Researcher: Which surface of the target does this nanobody cover?

Modeller: It is modelled over a face of beta strands and the adjoining loops of an immunoglobulin V-set domain-containing protein from turtles (Testudines). Every structure and effect here comes from comparing computed predictions, not from measurement.

Researcher: The target sequence is: LWRYLRVVTIVLTPPSPVVGGGISLAPQPPPENFLSCSWYRSATVTDPNSLILSYFQYPNPVQTPGPAHTGRETLGPGCALNMAGLMLSDTGNYTVLIPTATNPVRSITVALRVSGKCQPQDPR

The starting nanobody, numbered sequentially rather than by an antibody scheme, is: EVQLVESGGGLVQPGRSLTLSCAASGFTFSIANMGWYRQAPGKQRELVAAIGDGSTAYADSVKGRFTISRDNAKNSIYLQMNSLRPEDTALYYCAAVTKPLFLLYWGQGTQVTVSS

The predicted pose of the binder on its target:
Amino acid sequence: LWRYLRVVTIVLTPPSPVVGGGISLAPQPPPENFLSCSWYRSATVTDPNSLILSYFQYPNPVQTPGPAHTGRETLGPGCALNMAGLMLSDTGNYTVLIPTATNPVRSITVALRVSGKCQPQDPR
Amino acid sequence: EVQLVESGGGLVQPGRSLTLSCAASGFTFSIANMGWYRQAPGKQRELVAAIGDGSTAYADSVKGRFTISRDNAKNSIYLQMNSLRPEDTALYYCAAVTKPLFLLYWGQGTQVTVSS
Repeated sequence: LWRYLRVVTIVLTPPSPVVGGGISLAPQPPPENFLSCSWYRSATVTDPNSLILSYFQYPNPVQTPGPAHTGRETLGPGCALNMAGLMLSDTGNYTVLIPTATNPVRSITVALRVSGKCQPQDPR
Repeated sequence: EVQLVESGGGLVQPGRSLTLSCAASGFTFSIANMGWYRQAPGKQRELVAAIGDGSTAYADSVKGRFTISRDNAKNSIYLQMNSLRPEDTALYYCAAVTKPLFLLYWGQGTQVTVSS
């Protein structure tokens, strides 16, 4: 019925990350039957140096770090980008590219802002 | 500009053979991961065969009947399809994953129809 509503957003968990914490950047709804996931530290996917991680199913399942990988990033279920040990310098735009067999591409860009202190709604 | 051009599709009888070709240009072919996918009417596009650097993968439904091969000197991949069945009827697409950006490109497809 609403299959043409293929709008994907990136949900940040937690929504207001702080230095030293972790974050998940997760496509919602989670992609189905995707061929690959590639995350870029950029608003675009045109600079090879911005590639953080790629996952490809074929010919053999493999996750490959890109030039922007710092060792703090992993790929989780549903093509989520997980980052640990956040730094202020992690603030910026992140783009995911998720080609599927039936819908070759949409890229989704999200802005990540890392703050140096706890957010007002999370006093921890 | 990346181009993938499939050829070799057609109408064949069950049990016969067909060879598909995909000529590639606009990227460094020798390091790209390449593959064949197919889409039957009303179905999702699915992997048929993939070939990387020294490794191959096949869908279970085609193992033992289909063979993917690669010729880096001609910038081409091939799909040898033996013992064709009506359920192999589909539009067959060449796909390339280029490095270092890992961008995925598709050809326009070549139709294979297996019918008595």

Each round edits the parent, the best binder so far. What happens with Gly52 to Arg in CDR2 and Leu103 to Ser in CDR3?

Modeller: The parent has no reliable placement on the target, so neither residue has assignable contacts. Predicted binding is essentially unchanged. The placement stays uncertain, and neither edit is kept.

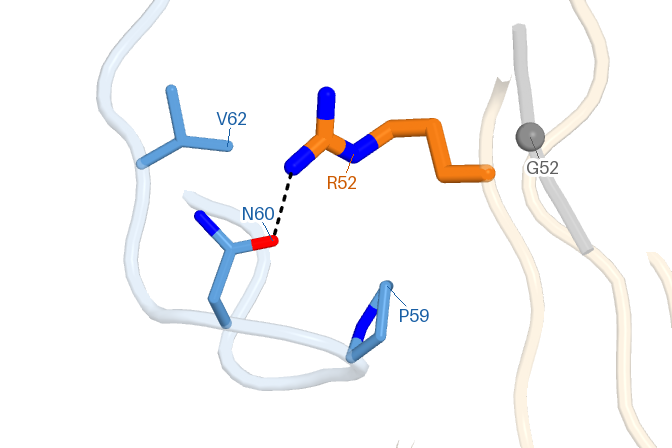
Gly52 to Arg, with the old residue gray, the new one orange, and target Pro59, Asn60 and Val62 blue. Here and below, any dashes link polar atoms that lie close in one sampled model; only those that persist from model to model count as bonds in the text.

Researcher: And Leu104 to His, in CDR3?

Modeller: Leu104 likewise has no trustworthy contacts. The variant is expected to bind about as well as the parent. It still lacks a settled position, so the parent stays.

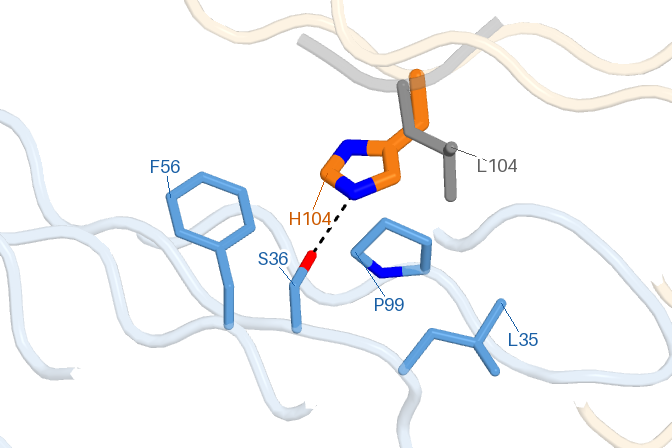
Leu104 to His, with target Leu35, Ser36, Phe56 and Pro99.

Researcher: What about Ala57 to Met in CDR2 with Pro100 to Trp in CDR3?

Modeller: The old residues' partners are unknown. The pair is predicted to weaken binding and is dropped. No dependable contacts explain why.

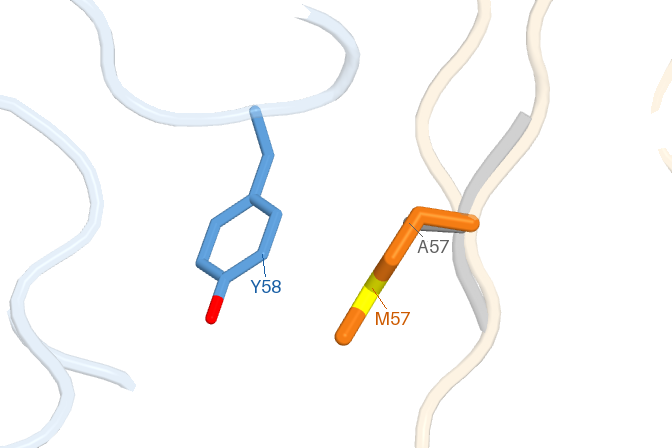
Ala57 to Met with target Tyr58, the old binder overlaid on the new pose.

Researcher: Lys99 to Arg and Phe102 to Pro, both in CDR3?

Modeller: Again the old contacts are undefined. The modelled interface improves, and this becomes the parent. The binder now has a definite position, with Arg99 against target Phe56, and Pro102 against target Ser38 and Phe56. Proline may stiffen the loop into a shape that suits these strands, though either edit could be responsible.

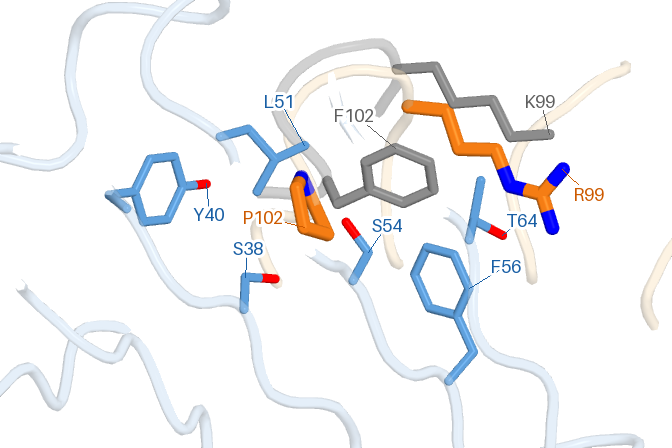
Phe102 to Pro and Lys99 to Arg, with target residues including Ser38, Ser54 and Phe56.

Researcher: How about Ile51 to Trp in CDR2 with Pro100 to Phe?

Modeller: Ile51 only grazes target Pro59, and Pro100 grazes target Leu51. This variant is expected to be a much weaker binder and is discarded. Its placement becomes uncertain, perhaps because a bulky ring distorts one of the loops.

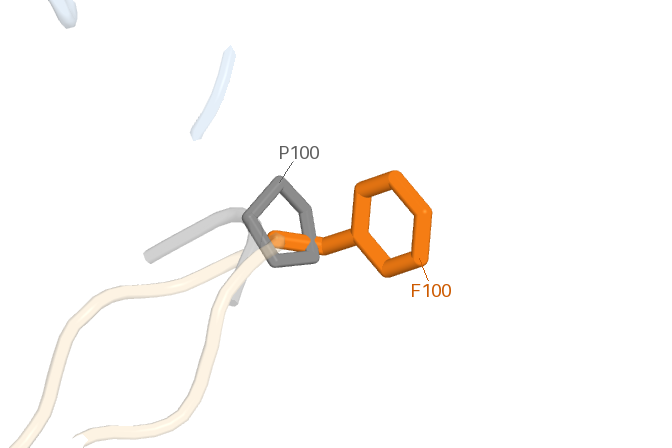
Pro100 to Phe, overlaid on the parent's pose, with no target residue near enough to draw.

Researcher: What does Ala57 to Tyr do alongside Leu104 to His?

Modeller: Ala57 rests on target Pro59, and Leu104 on target Leu35, Pro99 and Pro104. The edits are predicted to strengthen binding, and both carry forward. Tyr57 reaches target Tyr58 as well as Pro59, although binder Ala50 loses Tyr58. His104 keeps target Leu35 and Pro99 and hydrogen bonds to Ser36. Histidine made no difference earlier, so any benefit may require an already seated loop.

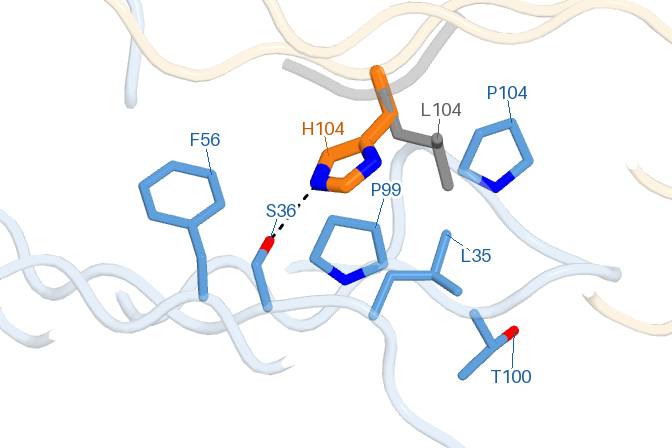
Leu104 to His, with target residues including Leu35, Ser36, Pro99 and Pro104.

Researcher: And Ser55 to Asp with Tyr57 to Arg, in CDR2?

Modeller: Ser55 touches target Pro59 and hydrogen bonds to Asn60, while Tyr57 lies against target Tyr58 and Pro59. The modelled interface improves, giving a new parent. Both replacements keep those partners. Binder Pro102 picks up target Ser38, while binder Leu101 and Trp106 lose target Thr46 and Pro104 respectively. These shifts offer no clear explanation.

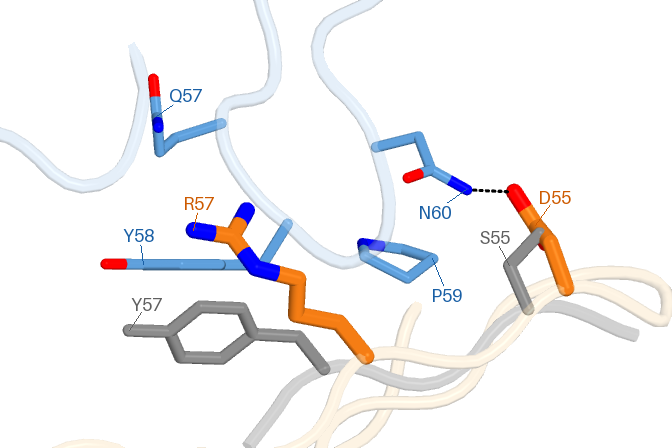
Tyr57 to Arg and Ser55 to Asp, with target Gln57, Tyr58, Pro59 and Asn60.

Researcher: What follows from Thr56 to Arg and Pro102 to Tyr?

Modeller: Thr56, in CDR2, brushes target Pro59, and Pro102 sits on target Ser38 and Phe56. Predicted binding weakens, so neither is kept. Arg56 remains peripheral, while Tyr102 trades target Ser38 for Leu51. The ring may displace the loops: binder Pro100 and Leu101 gain contacts, but Arg99 leaves target Phe56, and binder Asn33 loses its hydrogen bond to the target backbone.

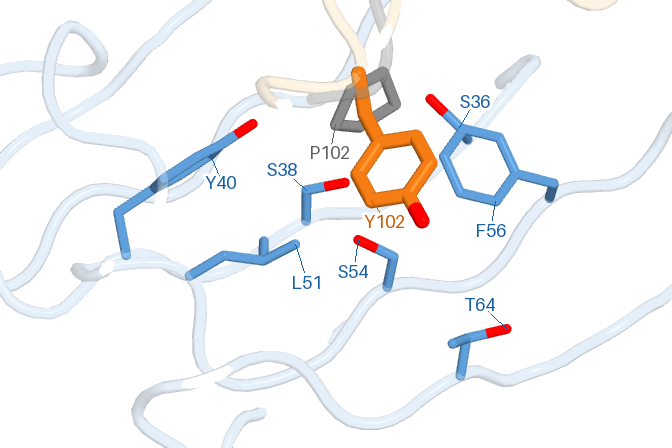
Pro102 to Tyr, with target residues including Ser38, Tyr40, Leu51 and Phe56.

Researcher: Asn33 to Asp in CDR1, with Ala50 to Phe in CDR2?

Modeller: Both old residues touch target Pro59, and Asn33 hydrogen bonds to the backbone of target Tyr58. The modelled interface deteriorates sharply, and the parent stands. No reliable placement remains. Aspartate cannot donate a hydrogen bond as asparagine can, and phenylalanine may crowd the target loop; either could matter.

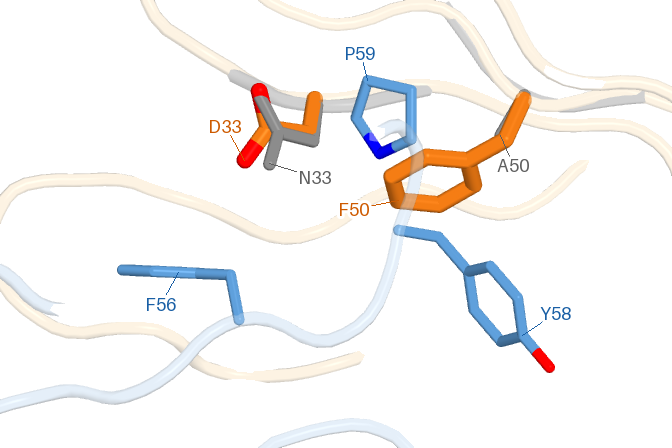
Ala50 to Phe and Asn33 to Asp, overlaid on the parent's pose, with target Phe56, Tyr58 and Pro59.

Researcher: What about Gly52 to Val and Pro102 to Val?

Modeller: Gly52 skims target Pro59, while Pro102 meets target Ser38 and Phe56. A much weaker binder is expected, and both edits are dropped. The binding position is no longer defined. Branched valine may disfavor a backbone shape that glycine or proline allows.

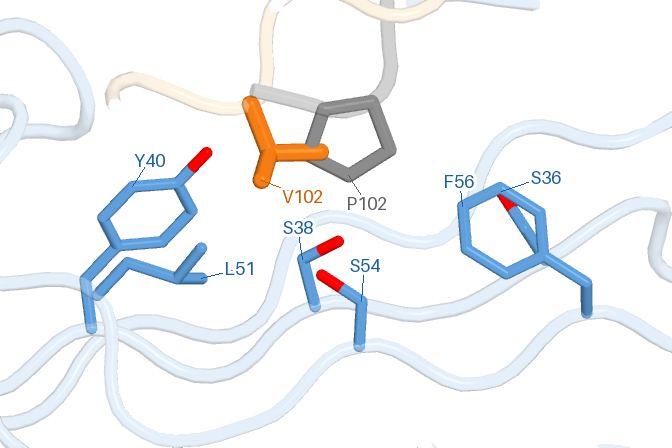
Pro102 to Val, with target residues including Ser38, Ser54 and Phe56.

Researcher: And His104 to Asp by itself?

Modeller: His104 lies against target Leu35 and Pro99 and hydrogen bonds to Ser36. The edit is predicted to strengthen binding greatly and joins the parent. Asp104 has the same partners, so its compact carboxylate may simply accept that hydrogen bond with a better fit. Binder Tyr37 and Ala50 gain target Tyr58, and binder Val97 gains target Leu35, although the binder's Asn33 and Arg57 lose some packing.

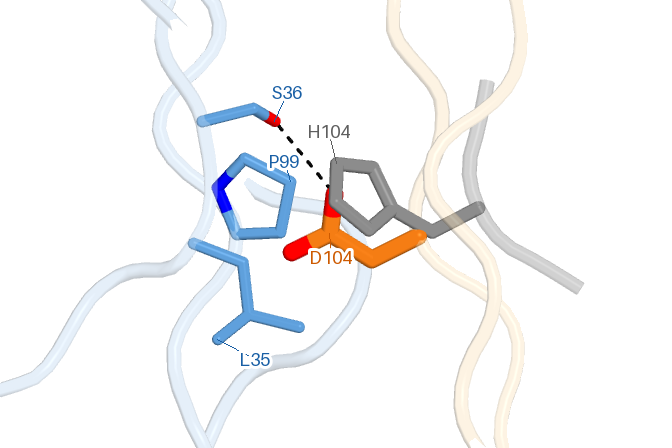
His104 to Asp, with target Leu35, Ser36 and Pro99.

Researcher: How does a round with Arg57 to Tyr and Pro102 to Tyr go?

Modeller: Arg57 rests on target Pro59 and hydrogen bonds to its backbone. Pro102 covers target Ser38, Ser54 and Phe56. Predicted binding falls steeply, so the parent remains. The variant cannot be placed reliably, which could reflect the lost hydrogen bond, an altered CDR3, or both.

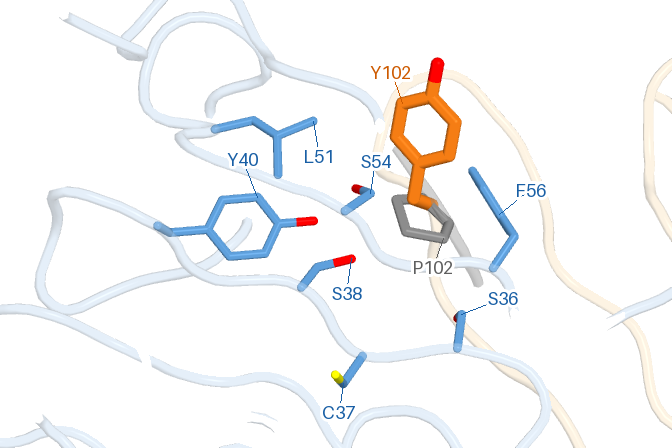
Pro102 to Tyr, with target residues including Ser36, Ser38, Ser54 and Phe56.

Researcher: Leu101 to Phe with Pro102 to Thr?

Modeller: Leu101, in CDR3, contacts target Tyr40 and Pro48, next to Pro102 on the strands. The modelled interface deteriorates greatly, and neither edit stays. Yet Phe101 adds target Thr46 and Asp47, and Thr102 hydrogen bonds to target Ser38. Binder Tyr37 loses target Tyr58, but the contacts explain little; losing proline's rigidity may outweigh the additions.

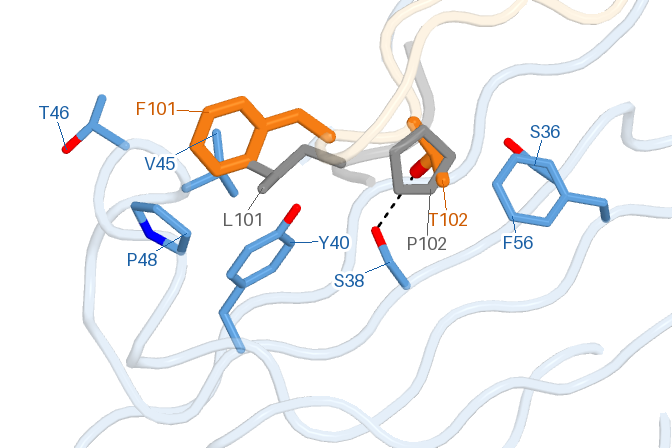
Pro102 to Thr and Leu101 to Phe, with target residues including Ser38, Tyr40, Thr46 and Pro48.

Researcher: What does Pro102 to Trp do alone?

Modeller: It replaces the small ring on target Ser38, Ser54 and Phe56. This is expected to be a far weaker binder and is set aside. It has no dependable placement. Tryptophan is probably too large, but the valine and threonine rounds suggest backbone shape matters too.

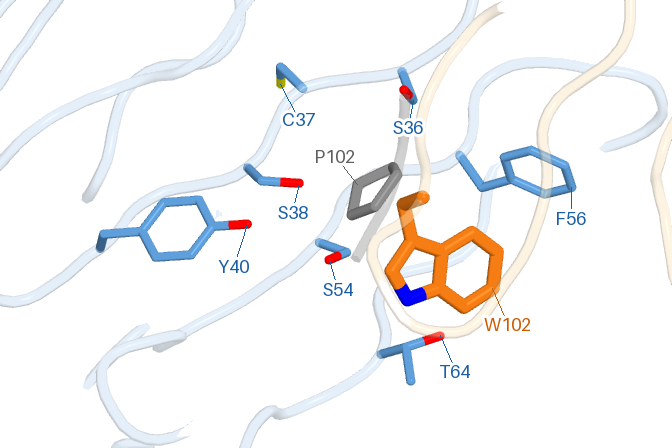
Pro102 to Trp, with target residues including Ser38, Tyr40, Ser54 and Phe56.

Researcher: And Arg57 to Tyr alone?

Modeller: Arg57 holds target Pro59 through packing and a backbone hydrogen bond. The edit is predicted to weaken binding greatly, so arginine stays. Tyr57 touches target Tyr58 and Pro59 without that bond. Binder Tyr37 and Ala50 lose target Tyr58, and Leu101 loses target Pro48. Arginine's flexible reach may secure the backbone while leaving Tyr58 available to other binder residues.

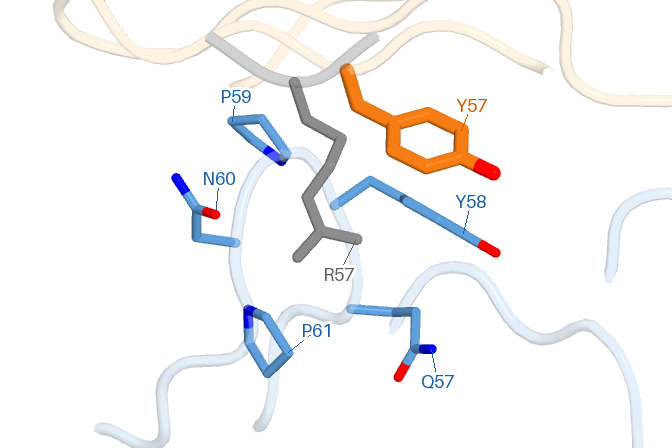
Arg57 to Tyr, with the target loop from Gln57 to Pro61.

Researcher: What about Gly52 to Lys with Asp55 to Ala?

Modeller: Gly52 scarcely reaches target Pro59, whereas Asp55 lies against it and hydrogen bonds to target Asn60. Predicted binding holds about level, and the parent is retained. Lys52 now leans on Pro59, while Ala55 loses the hydrogen bond. Either that bond matters little or the edits offset each other.

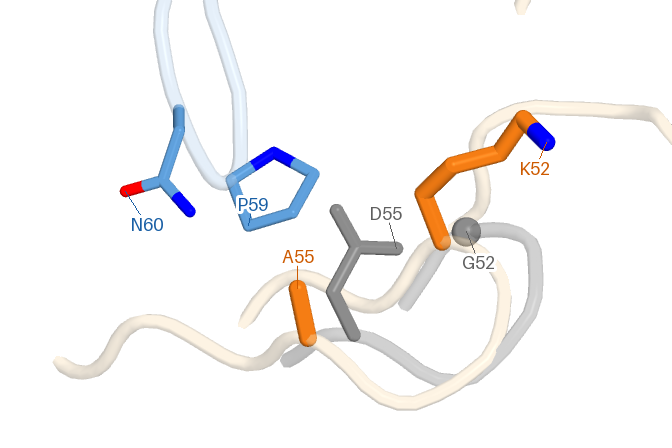
Asp55 to Ala and Gly52 to Lys, with target Pro59 and Asn60.

Researcher: And Arg99 to Lys with Leu103 to Asp?

Modeller: Arg99 lies on target Phe56, and Leu103 just brushes target Leu97. The modelled interface deteriorates severely, and the pair is dropped. The binder sits differently, with Lys99 on target Asn33 and Leu35, and Asp103 in a salt bridge with target Arg3. Losing arginine's flat group against the aromatic ring, or adding a negative charge, might drive that move.

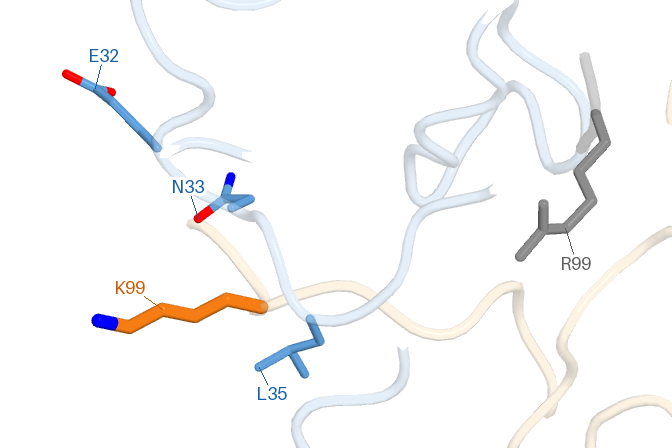
Arg99 to Lys with target Glu32, Asn33 and Leu35, the old binder overlaid on the new pose.

Researcher: Which design comes out best overall?

Modeller: The one carrying Ser55 to Asp, Ala57 to Arg, Lys99 to Arg, Phe102 to Pro and Leu104 to Asp. It is expected to be a far stronger binder than the start, with a confidently modelled interface. Its sequence is: EVQLVESGGGLVQPGRSLTLSCAASGFTFSIANMGWYRQAPGKQRELVAAIGDGDTRYADSVKGRFTISRDNAKNSIYLQMNSLRPEDTALYYCAAVTRPLPLDYWGQGTQVTVSS

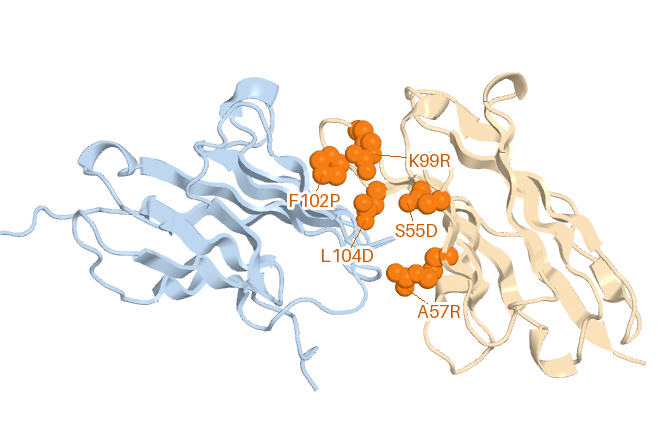
The final complex, with the target pale blue, the binder pale orange, and side chains that differ from the start as orange spheres.

Researcher: So what does this target want from a binder?

Modeller: The predictions favor a compact Pro102 on target Ser38, Ser54 and Phe56, a short hydrogen bond acceptor, Asp104, at target Ser36, and a long donor, Arg57, at the backbone of target Pro59. Single edits support each of those choices. With less direct evidence, they favor Arg99 on target Phe56, a hydrophobic Leu101 on target Tyr40 and Pro48, and binder Asn33 bonding to the backbone of target Tyr58. The binder's Tyr37, Leu47, Ala50, Val97 and Trp106 supply nonpolar cover around target Leu35, Phe56 and Tyr58.

They disfavor replacing the binder's Pro102, returning to tyrosine at 57 and, from paired edits only, large aromatics at binder positions 50, 51 and 100. Extra contacts alone do not ensure stronger predicted binding on this surface.